The target was an RND transporter from Chloroflexales, possibly a single domain of it.

Target sequence: MSDRRENALHIPAAAVRSENGANVVSVVSTDKDGNQTVATQPVELGLRTSDQVEILSGLSDGQQVLVKE

Starting nanobody (the binder), numbered sequentially along the chain: QVKLEESGGGSVQTGGSLRLTCAASGRGASSYAMGWFRQAPGKEREFVSGISWSGGTTGYADSVKGRFTISRDNAKNTVDLQMNSLKPEDTAIYYCAAPRLVGFNTRPAQYAYWGQGTQVTVSS

The two are predicted to dock like this:
């Protein structure tokens, strides 16, 4: 998979948290039966605006990112 | 929590148009994807259209593709469904819904928040 900055993925700033000094997001996977699993995924951040943040690496387009309340 | 309210339902002739609006309120409402579902009498709730949290990705059920357009305005916390070229088979209660995700999907079970629904009736 290629991660090029020119088409970098953006997500809501609220989806990113810090754990043990690393930036992480929660990625949700759903199987054929509807069972969800949640994985903590380290990410590298780029430009951050008030509402959203650029993901330089660690996520692919189309992954389902959890936004906690 | 997020609260969703639909409006814009009503009766229209075949070939007519309606625009549904889903107003979202509550903390984080603009960070979630949104979906429209519908349920006709005696049928299961089915996916109609979805839009990602930013509006950058949209999707449609095959039965409505080319006739319906989903859009969102995150400054107003609204999601709209423009329904053109309506047919009697589009008659249903339409619901807006939000998962706790940036992206939408077609499974009602994945949606945490639901509106109360608005009736759309299309006459011959």
């Amino acid at each position: 998979m290629s991660d090029r900055r020119e088409n970098a993925l953006h997500i809501p700033a609220a989806a990113v948290r810090s754990e043990n000094g690393a930036n992480v997001v929660s990625v949700v996977s759903t199987d054929k039966d509807g069972n969800q699993t949640v994985a903590t995924q380290p990410v590298e951040l780029g430009l951050r605006t008030s509402d959203q943040v650029e993901i330089l690496s660690g996520l692919s387009d189309g992954q389902q990112v959890l936004v906690k309340e | 929590q997020v609260k969703l309210e639909e409006s814009g339902g009503g009766s229209v002739q075949t070939g007519g148009s309606l625009r549904l609006t889903c107003a979202a309120s509550g903390r984080g409402a603009s960070s979630y994807a949104m979906g429209w579902f519908r349920q006709a009498p005696g049928k299961e709730r089915e996916f109609v259209s979805g839009i990602s949290w930013s509006g950058g990705t949209t999707g449609y059920a095959d039965s409505v593709k080319g006739r319906f357009t989903i859009s969102r305005d995150n400054a107003k916390n609204t999601v709209d469904l423009q329904m053109n070229s309506l047919k009697p088979e589009d008659t249903a209660i339409y619901y807006c819904a939000a998962p706790r995700l940036v992206g939408f999907n077609t499974r009602p079970a994945q949606y945490a928040y639901w509106g109360q629904g608005t009736q759309v009736t299309v006459s011959s």

The structures and binding effects described here may be plausible, but all were computed and none was measured.

The first candidate had threonine in place of the binder's Val102, a CDR3 residue that lay against the target's Pro12 and Val65 and shared a backbone hydrogen bond with Val65. The substitution was predicted to strengthen binding, and the candidate became the template. Threonine kept those contacts and added a hydrogen bond to the Val65 backbone, probably because it offers a hydroxyl while keeping valine's branched shape. Elsewhere, the binder's Arg107 reached the target's Gly34, and its Leu101 drew away from the target's Gln64.

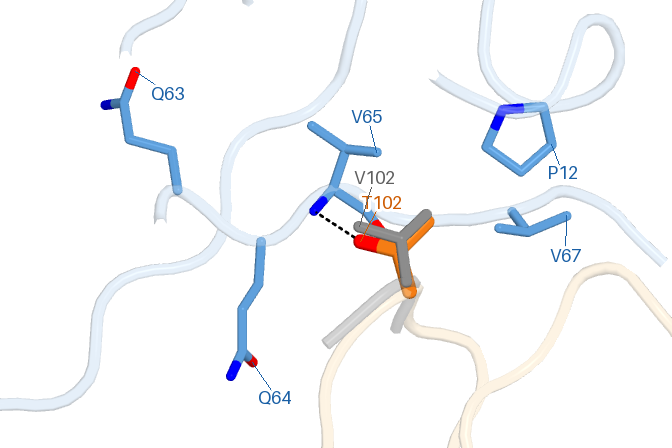
Threonine in place of Val102 near Pro12 and Val65, with the old side chain gray, the new one orange and the target's residues blue. These views use one predicted model apiece and draw its polar contacts as dashes; some don't hold up in repeat predictions, and the text doesn't count them.

The next candidate put tyrosine in place of Ser31, in CDR1, where the serine touched the target's Pro12. The modelled interaction got weaker, and the template stayed as it was. The ring reached the target's Ala14 and Val67 as well as Pro12, so lost contact was not the explanation. It may have been too bulky to sit comfortably there.

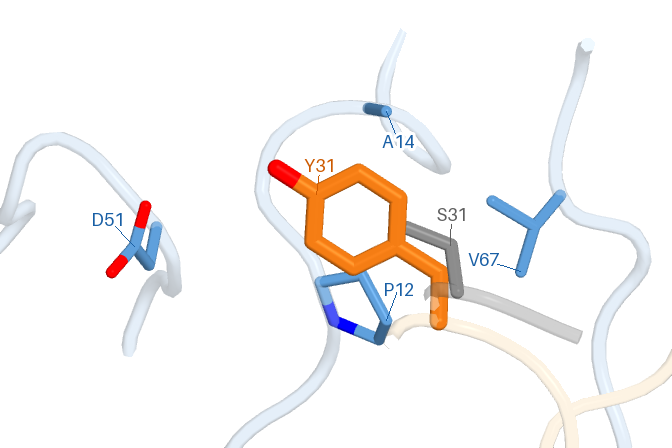
Tyrosine in place of Ser31, with the target's Pro12, Ala14 and Val67.

Threonine in place of Ser31 was then combined with serine in place of Gly103. Ser31 rested on the target's Pro12, while Gly103, in CDR3, only grazed the target's Gln64. The pair was predicted to be very harmful and was dropped. The binder could not be placed reliably on the target, which left no contacts to interpret and no way to divide the blame from this candidate alone.

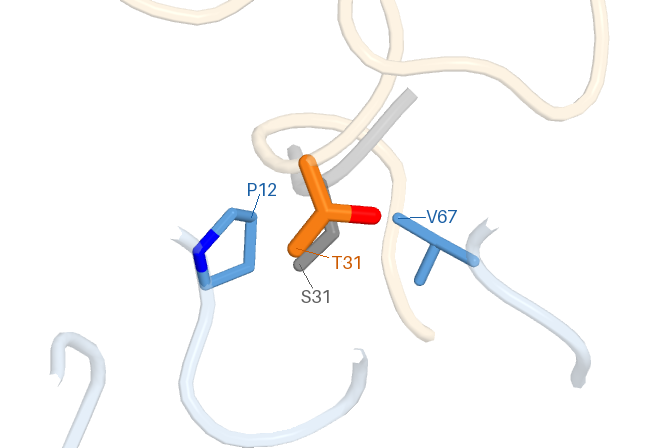
Threonine in place of Ser31, with the target's Pro12 and Val67.

Leucine in place of Gly103 put a hydrophobic side chain where there had been just a faint contact with the target's Gln64. This was predicted to destabilize the complex, so glycine stayed. The leucine lay against the target's Gly62 and Gln64, but the neighbouring binder residue, Phe104, lost its backbone hydrogen bond to Gln64. Glycine allows backbone angles that other residues resist, and the loop may have needed that freedom.

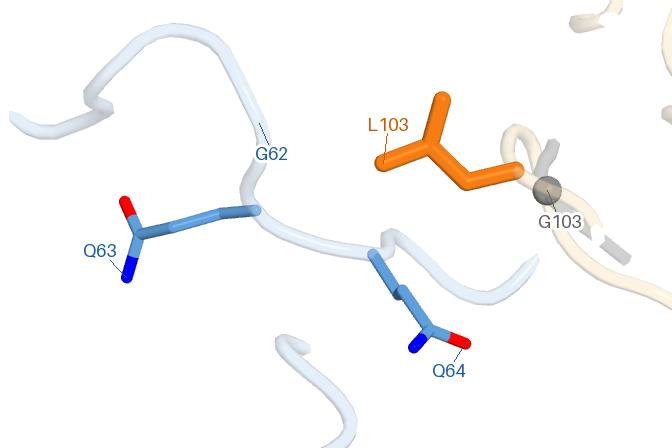
Leucine in place of Gly103, with the target's Gly62, Gln63 and Gln64.

Another candidate carried histidine in place of Tyr32 and phenylalanine in place of Arg107. Tyr32, in CDR1, touched the target's Val67, and Arg107, in CDR3, lay along the target's Asp33 and Gly34. Together they were predicted to strengthen binding greatly, and both entered the template. His32 kept the Val67 contact, while Phe107 covered the target's Thr30 in addition to Asp33 and Gly34. A flat ring may suit this turn, where glycine leaves the backbone exposed, but neither substitution was tried alone, so the gain belonged to the pair.

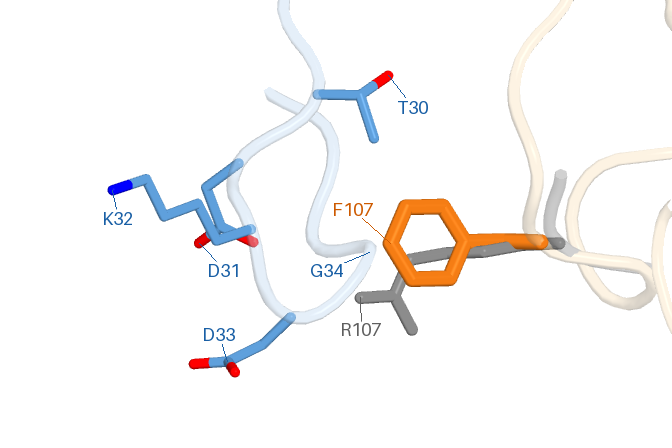
Phenylalanine in place of Arg107, with the target's residues from Thr30 to Gly34.

Leucine was next tried in place of Gln110. This CDR3 glutamine leaned on the target's Gln36 and formed hydrogen bonds with it and with the backbone of the target's Gly34. The modelled interaction got stronger, and Leu110 was carried forward. The hydrogen bonds were gone, and leucine simply nestled against Gly34 and Gln36. Exposed hydrogen bonds compete with water, so covering this surface with a nonpolar group was probably worth more.

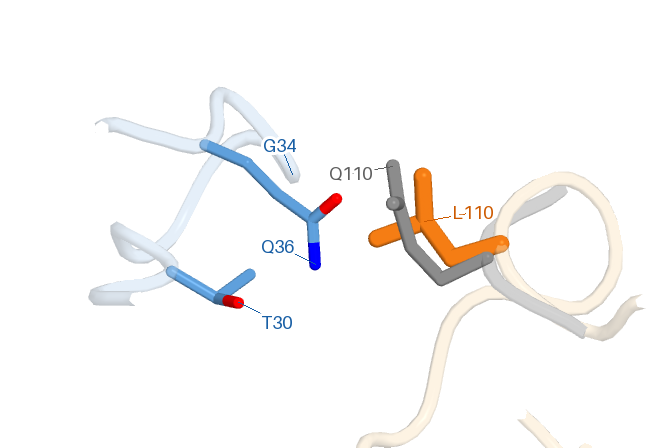
Leucine in place of Gln110, with the target's Thr30, Gly34 and Gln36.

Serine in place of Gly103 returned, this time alone, with the glycine still only brushing the target's Gln64. It was predicted to weaken binding severely and was not kept. Serine pressed against Gln64, but Phe104 lost its backbone hydrogen bond to that residue, and the binder's Thr102 and Leu110 stopped resting on the target's Val65 and Gly34, respectively. Since a small side chain did more damage than leucine had, backbone shape seemed a likelier cause than bulk. This substitution could also have accounted for the earlier result with Thr31.

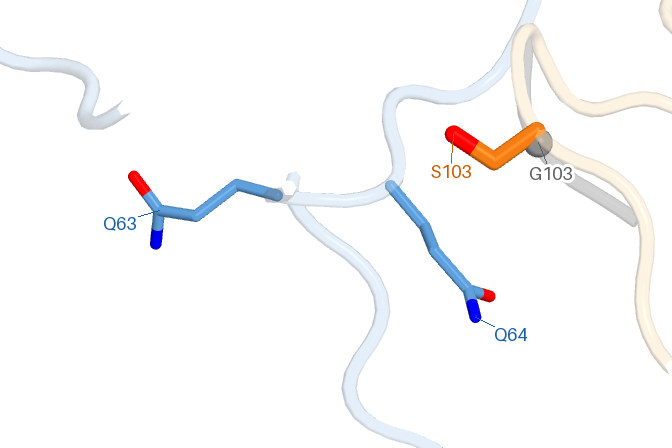
Serine in place of Gly103, with the target's Gln63 and Gln64.

With isoleucine in place of Leu101, the following candidate reshaped a CDR3 side chain that sat on the target's Val28 and Leu66. The substitution was predicted to be harmless but no help, and leucine was retained. Isoleucine touched the same residues along with the target's Gln64 and Val65, while Phe104 lost its backbone hydrogen bond to Gln64. The gains and the loss may have cancelled, with either isomer suiting this hydrophobic patch.

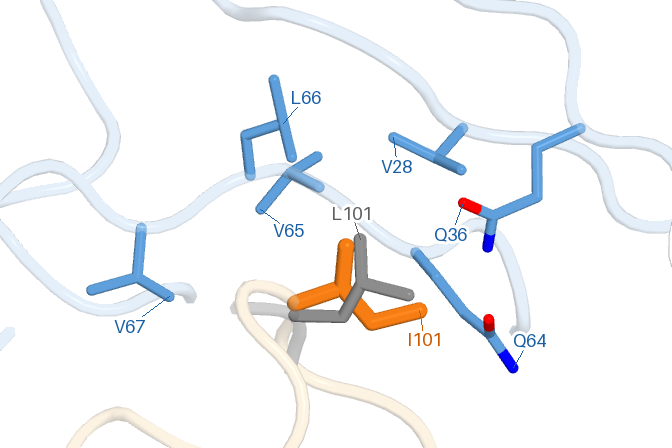
Isoleucine in place of Leu101, with the target's Val28, Gln64, Val65 and Leu66.

Phenylalanine then went in place of Arg100, a CDR3 residue that formed a salt bridge with the target's Glu69 and a backbone hydrogen bond with its Val67. Predicted binding was essentially unchanged, and the template kept arginine. The backbone bond survived and the salt bridge did not, which suggested that the charge pair contributed little, as is common at a water-exposed edge.

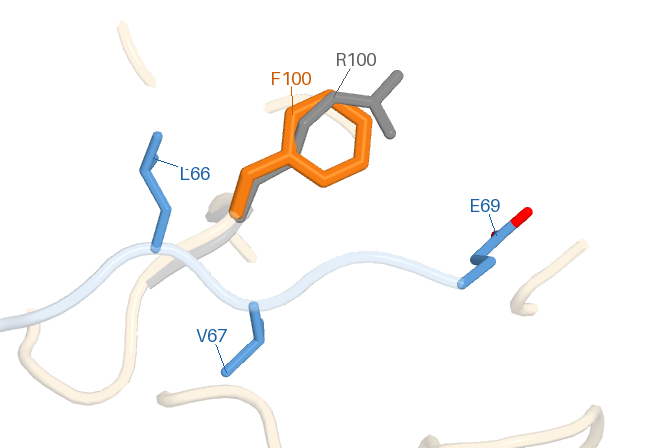
Phenylalanine in place of Arg100, with the target's Leu66, Val67 and Glu69.

One candidate paired asparagine in place of Ser31 with serine in place of Trp53. Ser31 by now touched the target's Pro12 and Val67, and Trp53, in CDR2, lay across the target's Ile11, Pro12 and Gln52. The combination was predicted to be harmful, and neither substitution was adopted. Asn31 made the same contacts as the serine it replaced, whereas Ser53 had no lasting hold on the target. That pointed to the missing tryptophan, though the pair could not settle the question.

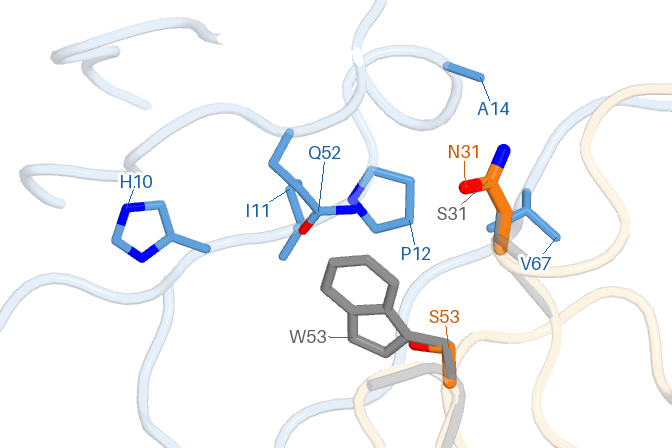
Asparagine in place of Ser31 and serine in place of Trp53, with the target's Ile11, Pro12, Gln52 and Val67.

Serine in place of Trp53 was also tested by itself, removing the ring that covered the target's Ile11, Pro12 and Gln52. The modelled interaction again got weaker, so tryptophan remained. Serine managed only a glancing contact with Pro12. Aromatic rings stack well on proline, and a short polar side chain probably could not replace that surface. This loss was enough to explain the preceding candidate without blaming Asn31.

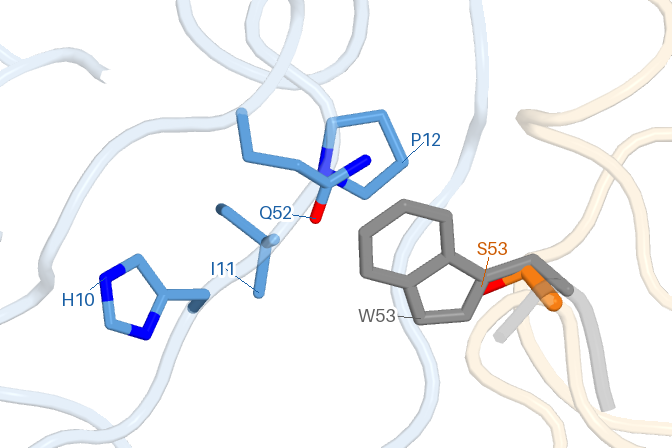
Serine in place of Trp53, with the target's His10, Ile11, Pro12 and Gln52.

Histidine in place of Phe107 changed the ring that rested on the target's Thr30, Asp33 and Gly34. It was predicted to destabilize the complex markedly and was set aside. Histidine still touched Asp33 and Gly34 and formed hydrogen bonds with the target's backbone at Lys32 and Gly34. However, it missed Thr30, and the binder's Leu110 came off Gly34. The new polar contacts apparently did not make up for a larger, nonpolar ring.

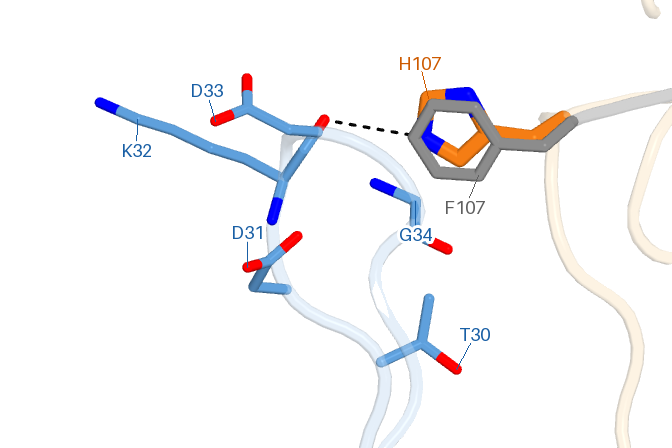
Histidine in place of Phe107, with the target's Thr30, Lys32, Asp33 and Gly34.

Leucine was put in place of Phe104, whose only link to the target was its backbone hydrogen bond to Gln64. This candidate was predicted to weaken binding greatly, and the template was left alone. The hydrogen bond persisted, although Leu110 lost touch with the target's Gly34. Direct contacts did not explain so large an effect. The phenyl ring may have supported CDR3 from within the nanobody.

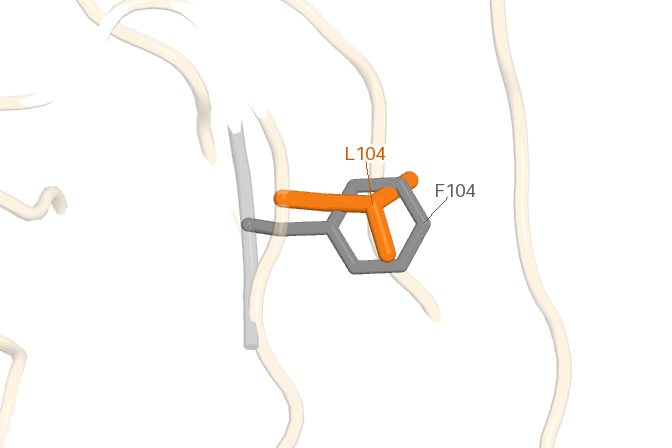
Leucine in place of Phe104, with no target residue close enough to be drawn.

A further candidate had threonine in place of Tyr113, near the end of CDR3, where the tyrosine lay against the target's Glu69 and formed a hydrogen bond with it. The substitution was predicted to be harmful and was not carried forward. Threonine made no consistent contact with the target, and the binder's Ser31 slipped off the target's Val67. Although threonine also has a hydroxyl, it was probably too short to reach Glu69.

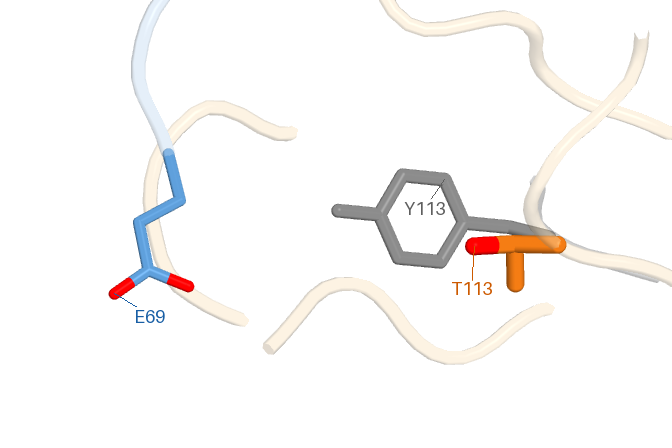
Threonine in place of Tyr113, with the target's Glu69.

Tryptophan in place of Leu101 came together with tyrosine in place of Gly103. The leucine sat on the target's Val28 and Leu66, and the glycine just skimmed its Gln64. The modelled interaction got much weaker, and both substitutions were discarded. No dependable bound arrangement emerged. The large rings may have crowded the interface, but replacing Gly103 had already been costly on its own, so tryptophan at 101 could not be judged separately.

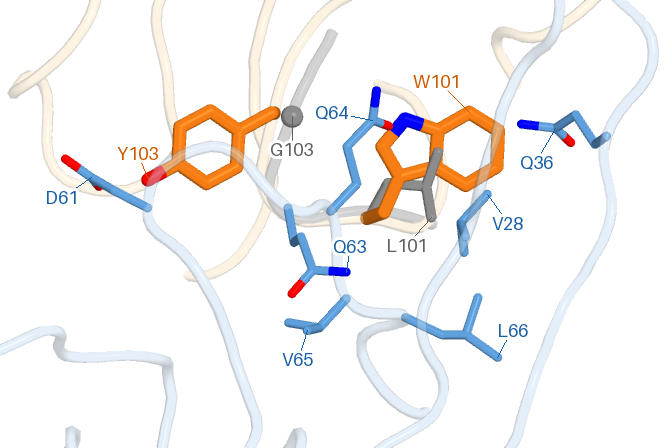
Tryptophan in place of Leu101 and tyrosine in place of Gly103, with the target's Val28, Gln64 and Leu66.

Lysine was introduced in place of Asn105, a CDR3 residue in only slight contact with the target's Gln36. A large destabilization of the complex was predicted, so asparagine stayed. Lysine lay against the target's Thr30 and formed hydrogen bonds with it and with Gln64. Meanwhile the binder's Phe107 moved off Thr30 and onto the target's Lys32, and Leu110 lost its contact with Gly34. The long, charged side chain seemed to have displaced more valuable nonpolar contacts.

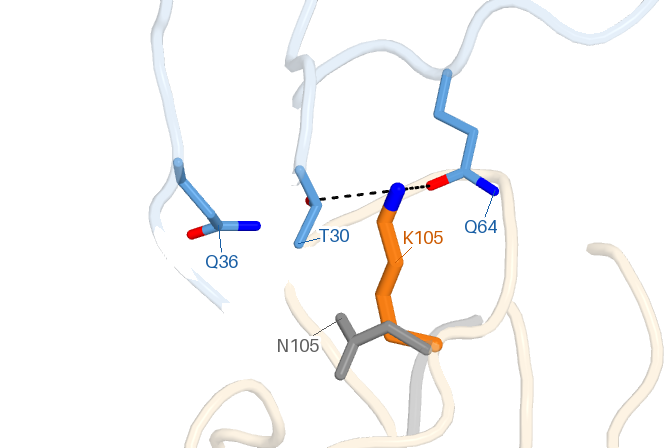
Lysine in place of Asn105, with the target's Thr30, Gln36 and Gln64.

Tyrosine in place of Arg100 revisited the residue that formed a salt bridge with the target's Glu69 and a backbone hydrogen bond with its Val67. The substitution was predicted to be neutral, and arginine was kept. Like phenylalanine, tyrosine preserved only the backbone bond, supporting the idea that the main chain mattered more than the side chain here.

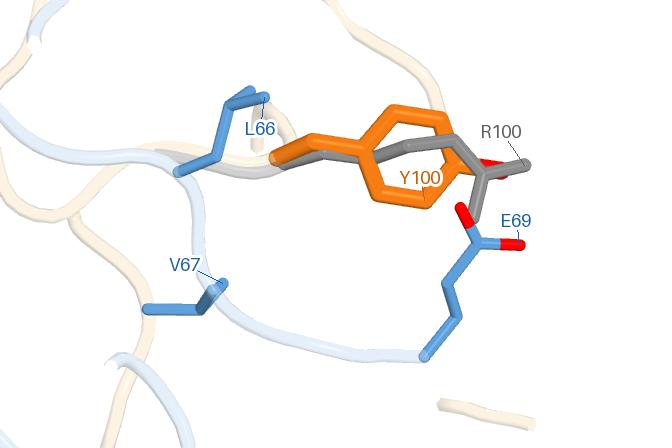
Tyrosine in place of Arg100, with the target's Leu66, Val67 and Glu69.

Leucine in place of Phe107 put an aliphatic group where the ring had covered the target's Thr30, Asp33 and Gly34. This was predicted to weaken binding, and phenylalanine stayed. Leucine missed Thr30 and scarcely reached Asp33 and Gly34, and Leu110 again came away from Gly34. Taken with the histidine result, this suggested that the site needed a side chain both broad and nonpolar.

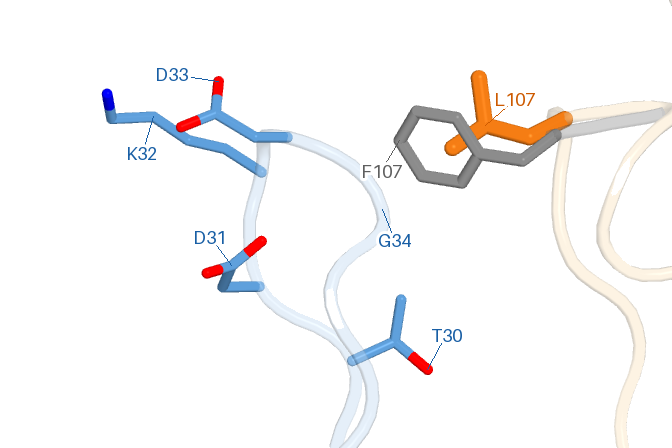
Leucine in place of Phe107, with the target's Thr30, Asp33 and Gly34.

The best design overall had histidine in place of Tyr32, threonine in place of Val102, phenylalanine in place of Arg107 and leucine in place of Gln110. It was predicted to bind much more strongly than the starting nanobody, with a confidently modelled interface.

Final sequence: QVKLEESGGGSVQTGGSLRLTCAASGRGASSHAMGWFRQAPGKEREFVSGISWSGGTTGYADSVKGRFTISRDNAKNTVDLQMNSLKPEDTAIYYCAAPRLTGFNTFPALYAYWGQGTQVTVSS

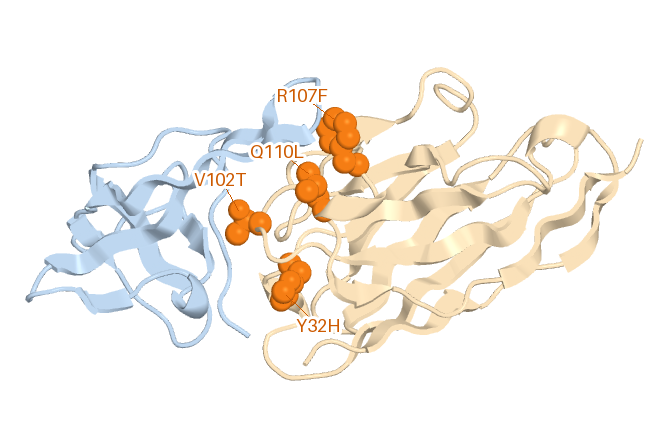
The whole final complex, with the target pale blue, the binder pale orange and the side chains that differ from the start as orange spheres.

For this target, the predictions favored a CDR3 that paired its backbone with the target's Val65 and Val67 through binder positions 102 and 100. Threonine at 102 added a hydrogen bond, position 100 accepted arginine or an aromatic residue, and leucine or isoleucine at 101 covered the target's Val28 and Leu66. The target's surface from Thr30 to Gln36 was best met by nonpolar side chains, with phenylalanine at 107 and leucine at 110. Trp53 on the target's Ile11 and Pro12, and Tyr113 on its Glu69, supplied large rings that small polar residues could not replace. Histidine at 32 sat on the target's Val67, though its own contribution was unknown.

The predictions also favored keeping Gly103, Phe104 and Asn105, which touched the target only lightly but may have helped the loop hold its shape. They argued against a bulky ring at 31, any side chain at 103, lysine at 105, and trading the nonpolar cover at 107 for extra hydrogen bonds.